An aspartate on a loop of the target, cystatin-like protein isoform X1 from Biomphalaria, draws three positively charged side chains of the starting nanobody into salt bridges. Nearby runs a helical surface, hydrophobic at one end and acidic at the other. All structures and binding effects described here come from computation, and none is a laboratory measurement.

Target sequence: MKSVLLLMLTVAHYTSASSAGSERQYETTLLDPYVVFAMTAINDYFCEKGDDSPRAALRLVKATCQLVAGNLYRFIIEVSGGQTIDECTVKVWSRPWLPKQEATKTTVLDCVPKI

Starting nanobody: QVQLVESGGGLVQAGGSLRLSCAASGLIFRILTMAWFRRAPGKEREFVAAIILLIDYTYYADSVKGRFTISRDHAKNTVSLQMNSLRPEDTAVYYCAASLEYLSEKSVRAKRFDYWGQGTRVTVSA

Predicted structure:
């Protein structure tokens, strides 16, 4: 396989994934399985910072979905249980054709106090 | 407000199998994560297996992966631990625990569990 052909396939793959779909509103509730994944990640986020105070979801502030290789969900979740109420921004990337342990990748972008 | 009752413990030879059950009663709709912990004589409790109930997401301690399976019965409000290929080092009192939090592999610790069963003894003979 020539290096130029591999690069072209890589670029085409990237471009196709980037243009697969626009980000749109995702109508859901706090019982959504992907919100559950987000909440587990939020609790991991605080635990890794040495904060053992458990967080509970108060409100789903925003939810969007984008069709990529799979679906990319973005959530803003208001959480209680710490010293402040925090707004956490979380991405959840779902590729359901992958094995269970790899099918869902969750990233907490930040959690900031809400005044 | 939540009561947990374990059953299914006993004596078994190495290589054998046992199935533990945990029946939950009371205000169980608030429970988000259930787990099994175990305590060998003279040691601290250690995590064995857990399930996030809403999504049936399961995870295990490395020492039991591939041998133990946690599952739940939606109709009976029970969580079970199927233990296969048992070894003498699996000898312990096994505890069912319930948490009001969504806990993952990174956050599962005994102090994060609000309700505990009385324990059931498992003895694995050589």
């Amino acid at each position: 396989m020539k290096s130029v052909l591999l690069l072209m396939l890589t670029v085409a793959h990237y471009t196709s994934a980037s243009s697969a779909g626009s980000e749109r509103q995702y109508e859901t509730t706090l019982l959504d399985p992907y919100v559950v994944f987000a909440m587990t990640a939020i609790n991991d986020y605080f635990c890794e910072k040495g904060d053992d105070s458990p967080r509970a979801a108060l409100r789903l502030v925003k939810a969007t979905c984008q069709l990529v290789a799979g679906n990319l969900y973005r959530f803003i979740i208001e959480v209680s249980g710490g010293q402040t109420i925090d707004e956490c921004t979380v991405k959840v990337w779902s590729r359901p054709w992958l094995p269970k342990q790899e099918a869902t990748k969750t990233t907490v972008l930040d959690c900031v106090p809400k005044i | 407000q939540v009561q947990l009752v374990e059953s299914g413990g006993g004596l078994v030879q190495a290589g054998g199998s046992l199935r533990l059950s945990c029946a939950a009663s009371g205000l169980i709709f608030r429970i988000l994560t259930m787990a099994w912990f175990r305590r060998a004589p003279g040691k601290e409790r250690e995590f064995v297996a857990a399930i996030i109930l809403l999504i049936d997401y399961t995870y295990y301690a490395d020492s039991v992966k591939g041998r133990f399976t946690i599952s739940r019965d939606h109709a009976k409000n029970t969580v079970s631990l199927q233990m296969n290929s048992l070894r003498p080092e699996d000898t312990a009192v096994y505890y069912c625990a319930a948490s009001l939090e969504y806990l993952s592999e990174k956050s599962v610790r005994a102090k994060r569990f609000d309700y505990w069963g009385q324990g059931t003894r498992v003895t694995v003979s050589a």

Residues are numbered sequentially along each chain, with no antibody scheme. Each step makes one mutation in the baseline, the best binder so far.

The binder's CDR3 residue Tyr102 rests against Val36, Met39 and Thr40 on the target helix. Does p.Tyr102Phe make binding tighter, looser or the same? Looser, by prediction, so tyrosine stays. The variant has no reliable pose, which leaves it unclear why removing the hydroxyl hurts this design.

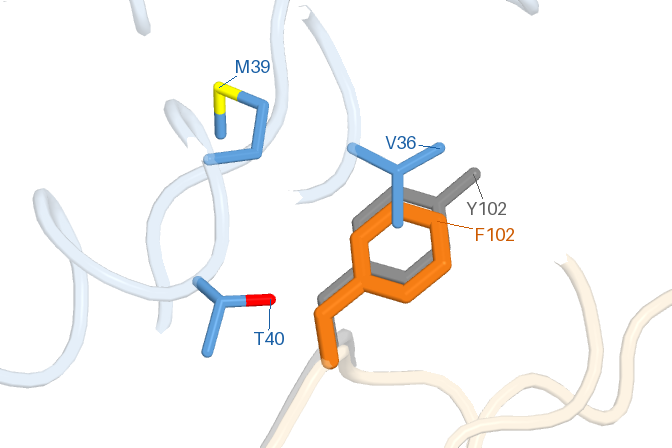
The p.Tyr102Phe mutation, with the old side chain in gray, the new one in orange and target Val36, Met39 and Thr40 in blue. Here and below, any dashes link polar atoms that lie close in one sampled model; the text goes by what most predictions agree on, which may be fewer bonds.

Also in CDR3, Arg109 forms a salt bridge with the loop aspartate, target Asp52. Should p.Arg109Trp go into affinity maturation? No; it is predicted to undermine binding. No dependable complex emerges, possibly because a bulky, neutral ring cannot replace the charge pair.

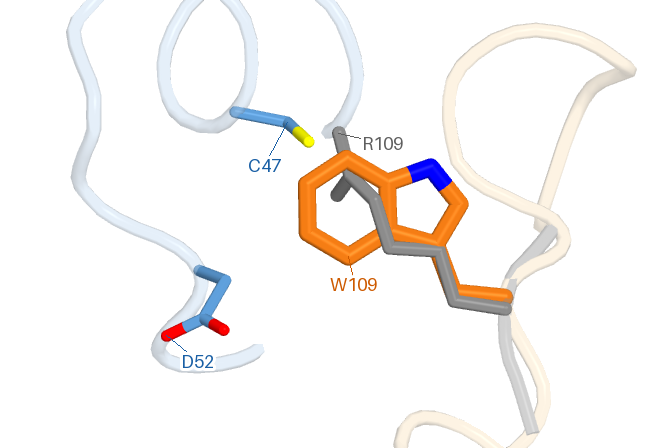
The p.Arg109Trp mutation beside target Cys47 and Asp52.

Binder Lys106 lies against target Asp44 and pairs with Glu48 at the acidic end of the helix. How does p.Lys106Tyr compare with the baseline? It is expected to underperform and is dropped. Its placement is uncertain, but this acidic patch probably suits a flexible, positive side chain better than an aromatic one.

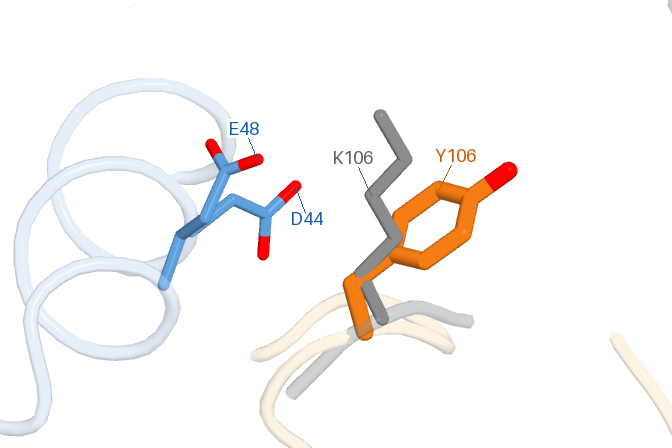
The p.Lys106Tyr mutation beside target Asp44 and Glu48.

Val108 in CDR3 makes no lasting contact with the target. Should you expect p.Val108Ile to leave binding intact or change it? The prediction is a change for the better, and Ile108 joins the baseline. Isoleucine has no steady partner on the target either, so the contacts do not explain the gain.

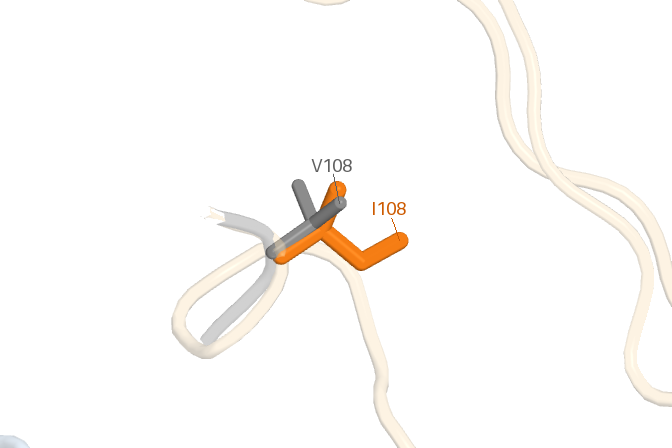
The p.Val108Ile mutation, with no target residue near enough to draw.

Over in CDR2, Tyr57 touches target Phe37 and Lys100 and hydrogen-bonds to target Gln101. Is p.Tyr57Met favourable or unfavourable for binding? Favourable, as modelled, and it is carried forward. Methionine fits against all three residues, and binder Ile55 gains a backbone hydrogen bond to target Lys100, although binder Leu54 loses target Leu31. A flexible, nonpolar chain may settle between helix and loop more easily than a rigid ring.

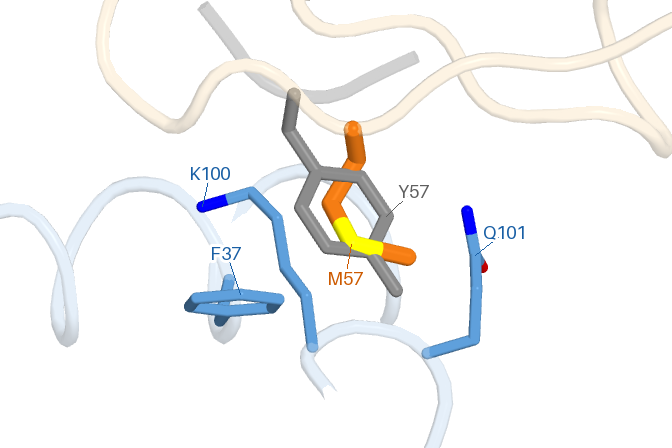
The p.Tyr57Met mutation among target Phe37, Lys100 and Gln101.

Ile55 in CDR2 nestles among target Pro33, Val36 and Phe37, in addition to making that backbone bond. What is your verdict on p.Ile55Asp: tighter, looser or the same? Computed binding is far looser, so isoleucine stays. No clear pose is found, and the likely cause is the cost of pushing a charge into a hydrophobic patch.

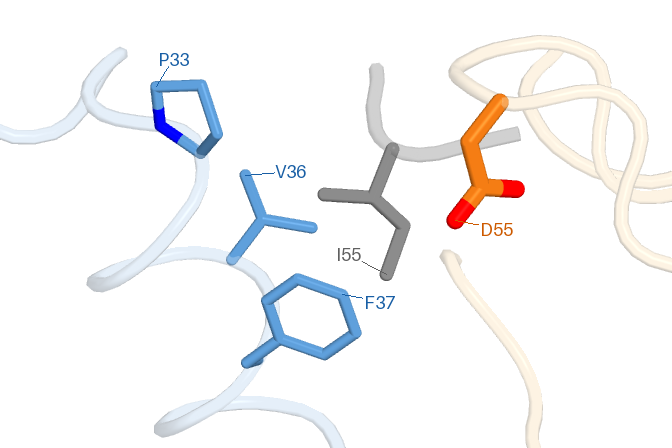
The p.Ile55Asp mutation facing target Pro33, Val36 and Phe37.

Arg112 in CDR3 holds target Asp52 through a salt bridge and a hydrogen bond to its backbone, and also touches target Pro54. Does p.Arg112Tyr belong in affinity maturation? It is optional; predicted binding is about the same, and the baseline keeps arginine. Tyrosine hydrogen-bonds to Asp52 and lies against both target residues. Binder Ile52, Leu103 and Ser104 gain contacts while Ile55 and Met57 give some up, so gains and losses may cancel.

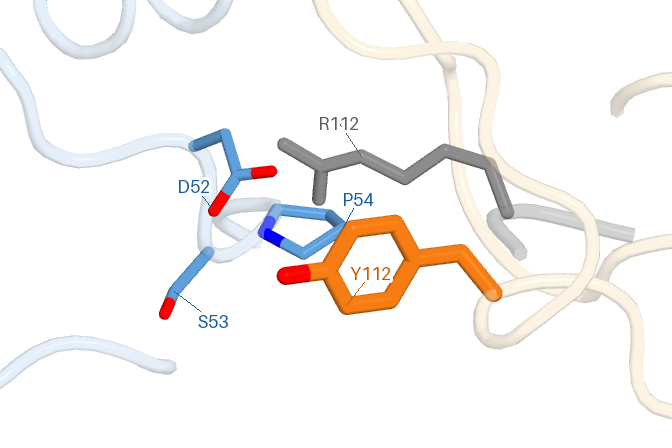
The p.Arg112Tyr mutation along target Asp52, Ser53 and Pro54.

The small CDR3 residue Ser104 hydrogen-bonds to Asp44 on the target helix. How does p.Ser104Tyr measure up to the baseline? It is predicted to fall far short and is discarded. With no trustworthy pose to inspect, a reasonable inference is that the ring is too large for the space serine occupies.

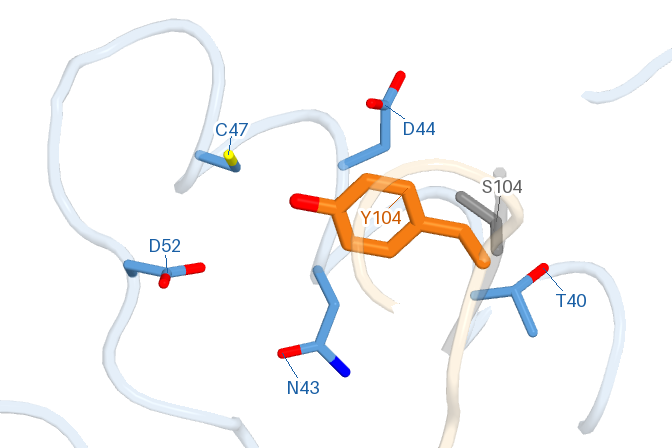
The p.Ser104Tyr mutation near target Thr40, Asn43 and Asp44.

Binder Ile55 still sits against target Pro33, Val36 and Phe37. Would p.Ile55Tyr preserve binding or alter it? It alters modelled binding much for the worse and is not kept. The complex cannot be placed reliably; the patch may fit a compact, branched side chain but not a long ring with a polar tip.

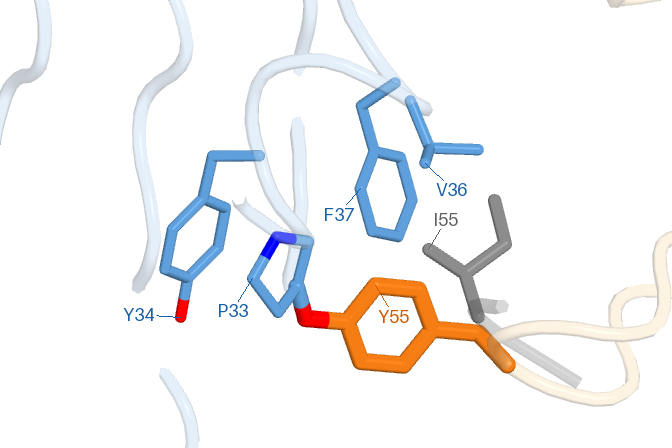
The p.Ile55Tyr mutation facing target Pro33, Tyr34, Val36 and Phe37.

Met57 in CDR2 contacts target Phe37, Lys100 and Gln101. Would you call p.Met57Arg favourable or unfavourable? Unfavourable for predicted binding, so methionine remains. Arginine keeps only the Phe37 contact, and binder Ile55 loses its backbone bond to target Lys100. Unlike neutral methionine or tyrosine, arginine may be repelled by that lysine.

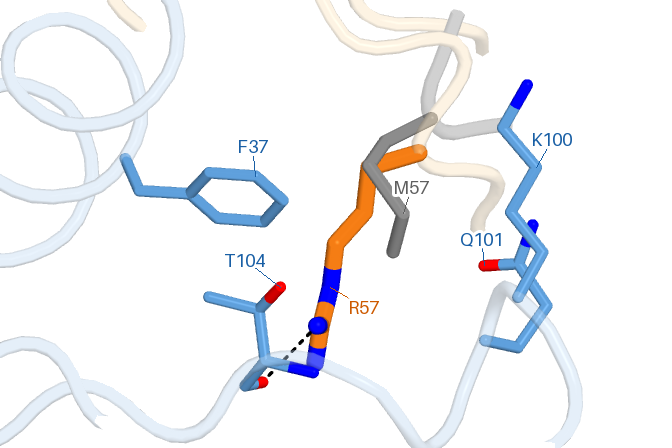
The p.Met57Arg mutation near target Phe37, Lys100, Gln101 and Thr104.

Binder Ile55 uses its side chain on the hydrophobic patch and also has a backbone bond with target Lys100. Is binding tighter, looser or the same with p.Ile55Pro? Much looser, according to the prediction, and the baseline stands. No convincing pose results. Proline is nonpolar, but it is shorter, lacks an amide hydrogen and constrains the backbone, any of which could spoil the fit.

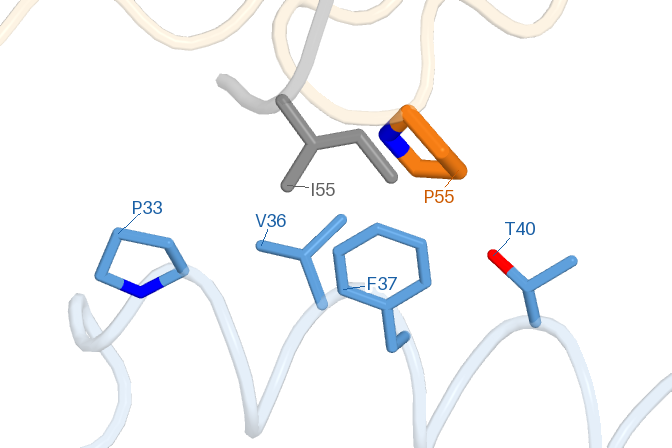
The p.Ile55Pro mutation facing target Pro33, Val36, Phe37 and Thr40.

In this baseline, binder Tyr102 covers target Val36, Met39 and Thr40 and has a backbone hydrogen bond to target Asn43. Should p.Tyr102Glu enter affinity maturation? No; it is expected to undermine binding severely. The pose is unresolved, plausibly because a carboxylate replaces the ring over a largely nonpolar surface.

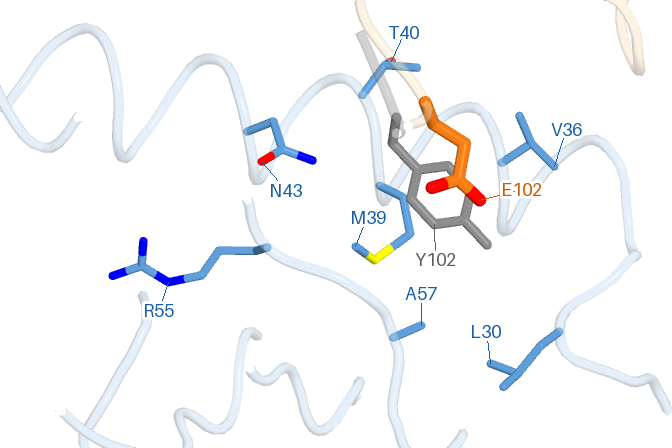
The p.Tyr102Glu mutation near target Val36, Met39, Thr40 and Asn43.

Binder Ser104 retains its hydrogen bond to target Asp44. How does p.Ser104Lys fare against the baseline? It is computed to underperform by a wide margin, so serine stays. Lysine could in principle pair with the aspartate, yet no reliable complex forms. Together with the tyrosine result, this suggests that size matters more here than charge.

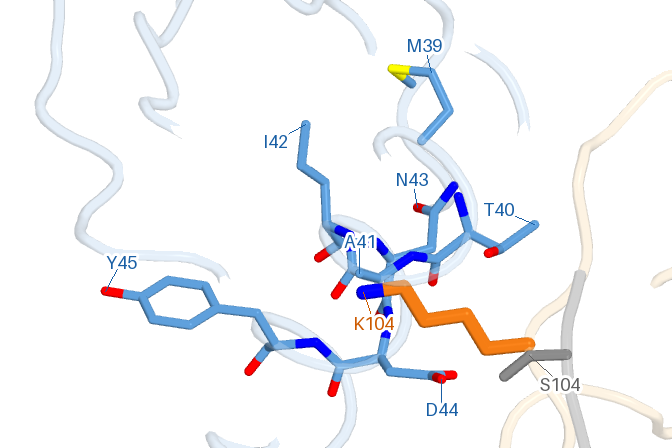
The p.Ser104Lys variant laid onto the earlier design's pose, near target Thr40, Asn43 and Asp44.

Glu101 in CDR3 leans on Pro54 of the target loop. Does p.Glu101Phe leave binding as it is or change it? It changes predicted binding greatly for the better, and Phe101 enters the baseline. The ring spans target Pro54, Arg55 and Ala56, while binder Ile52, Leu54 and Ser107 pick up target Thr40, Leu31 and Asn43, respectively. A broad, nonpolar face probably covers this stretch better and helps seat both binder loops.

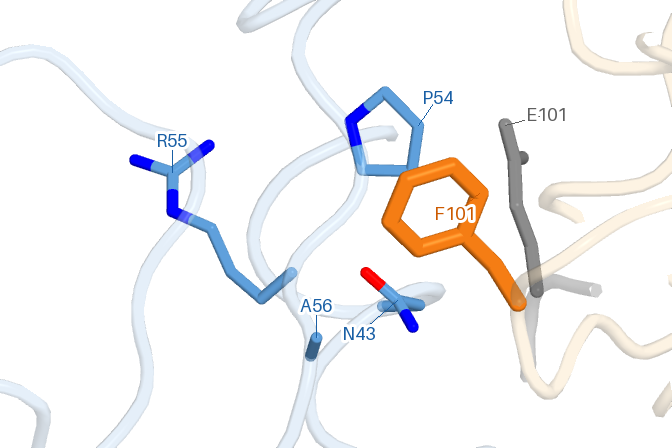
The p.Glu101Phe mutation beside target Asn43, Pro54, Arg55 and Ala56.

Next to that ring, binder Tyr102 still meets target Val36, Met39, Thr40 and Asn43. Is p.Tyr102Phe favourable or unfavourable in this setting? Neither; it looks neutral in the prediction, and tyrosine is retained. Phenylalanine keeps Val36, Met39 and the backbone bond to Asn43 but not Thr40, and binder Ile52 and Leu54 lose their newly gained contacts. The same mutation hurts the starting design, so the hydroxyl's value seems to depend on the rest of the binder.

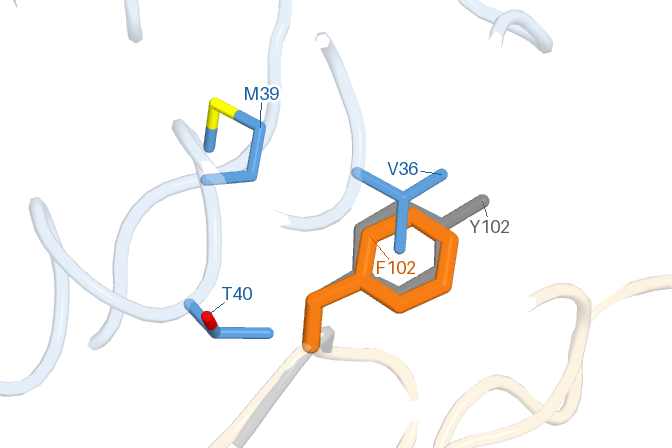
The p.Tyr102Phe mutation against target Val36, Met39 and Thr40.

Glu105 in CDR3 only grazes target Asp44. Tighter, looser or the same with p.Glu105Tyr? About the same, as computed, so the baseline is unchanged. Tyrosine finds no steady partner, binder Lys106 loses its packing with target Glu48, and binder Arg112 loses its salt bridge to target Asp52. This position probably contributes little directly.

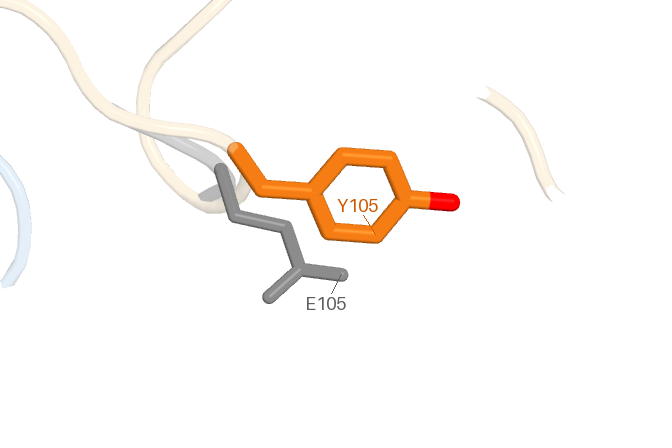
The p.Glu105Tyr mutation, with no target residue close enough to show.

Binder Phe101 lies across target Pro54, Arg55 and Ala56. Is p.Phe101Leu one to take into affinity maturation? No; it is predicted to weaken binding sharply. Leucine reaches only Pro54, as glutamate does, and binder Leu54, Met57 and Ser107 lose target Leu31, Lys100 and Asn43, respectively. Hydrophobicity alone appears insufficient without the ring's reach and flat shape.

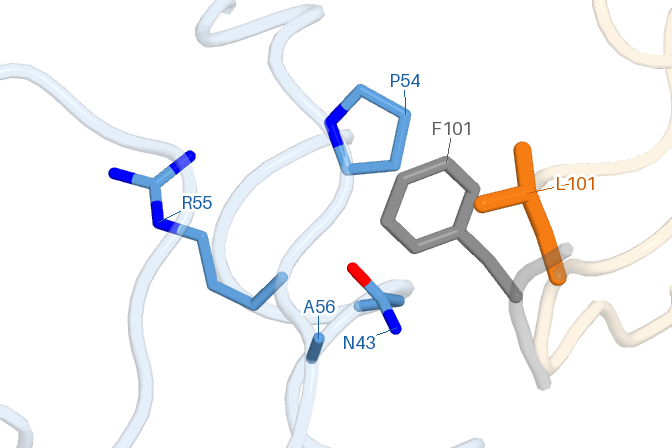
The p.Phe101Leu mutation beside target Asn43, Pro54, Arg55 and Ala56.

The best design overall combines p.Val108Ile, p.Tyr57Met and p.Glu101Phe. It is predicted to bind far better than the starting nanobody, with a confidently modelled interface.

Final nanobody: QVQLVESGGGLVQAGGSLRLSCAASGLIFRILTMAWFRRAPGKEREFVAAIILLIDMTYYADSVKGRFTISRDHAKNTVSLQMNSLRPEDTAVYYCAASLFYLSEKSIRAKRFDYWGQGTRVTVSA

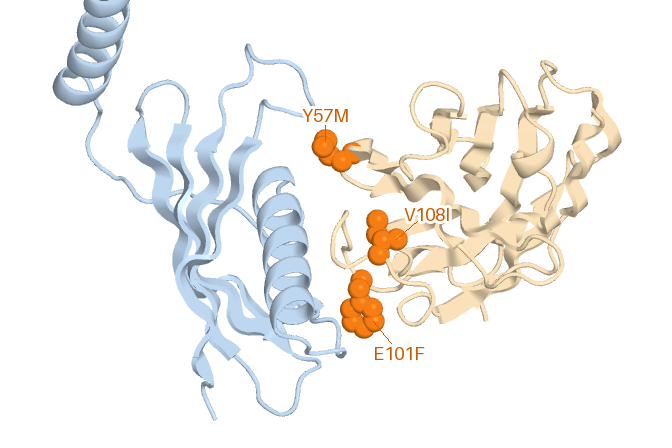
The whole final complex, with the target in pale blue, the binder in pale orange and the mutated side chains as orange spheres.

Against this target, the predictions favour well-fitted hydrophobic packing beside a set of charge pairs. On the nonpolar end of the helix, they favour isoleucine at binder position 55, flexible, neutral methionine at 57 and an aromatic ring at 102, where tyrosine is the safer choice. Phenylalanine at binder position 101 covers target Pro54 to Ala56 and brings the largest predicted gain. Isoleucine at 108 helps without a steady contact.

Along the acidic surface, the predictions favour a small hydrogen-bonding residue, binder Ser104, against target Asp44, and positive charges at binder positions 106 and 109 for target Glu48 and Asp52. Binder positions 105 and 112 tolerate tyrosine. The binder changes to avoid are charges at 55, 57 or 102, tyrosine or proline at 55, bulk at 104, aromatic replacements at 106 or 109, and loss of the ring at 101.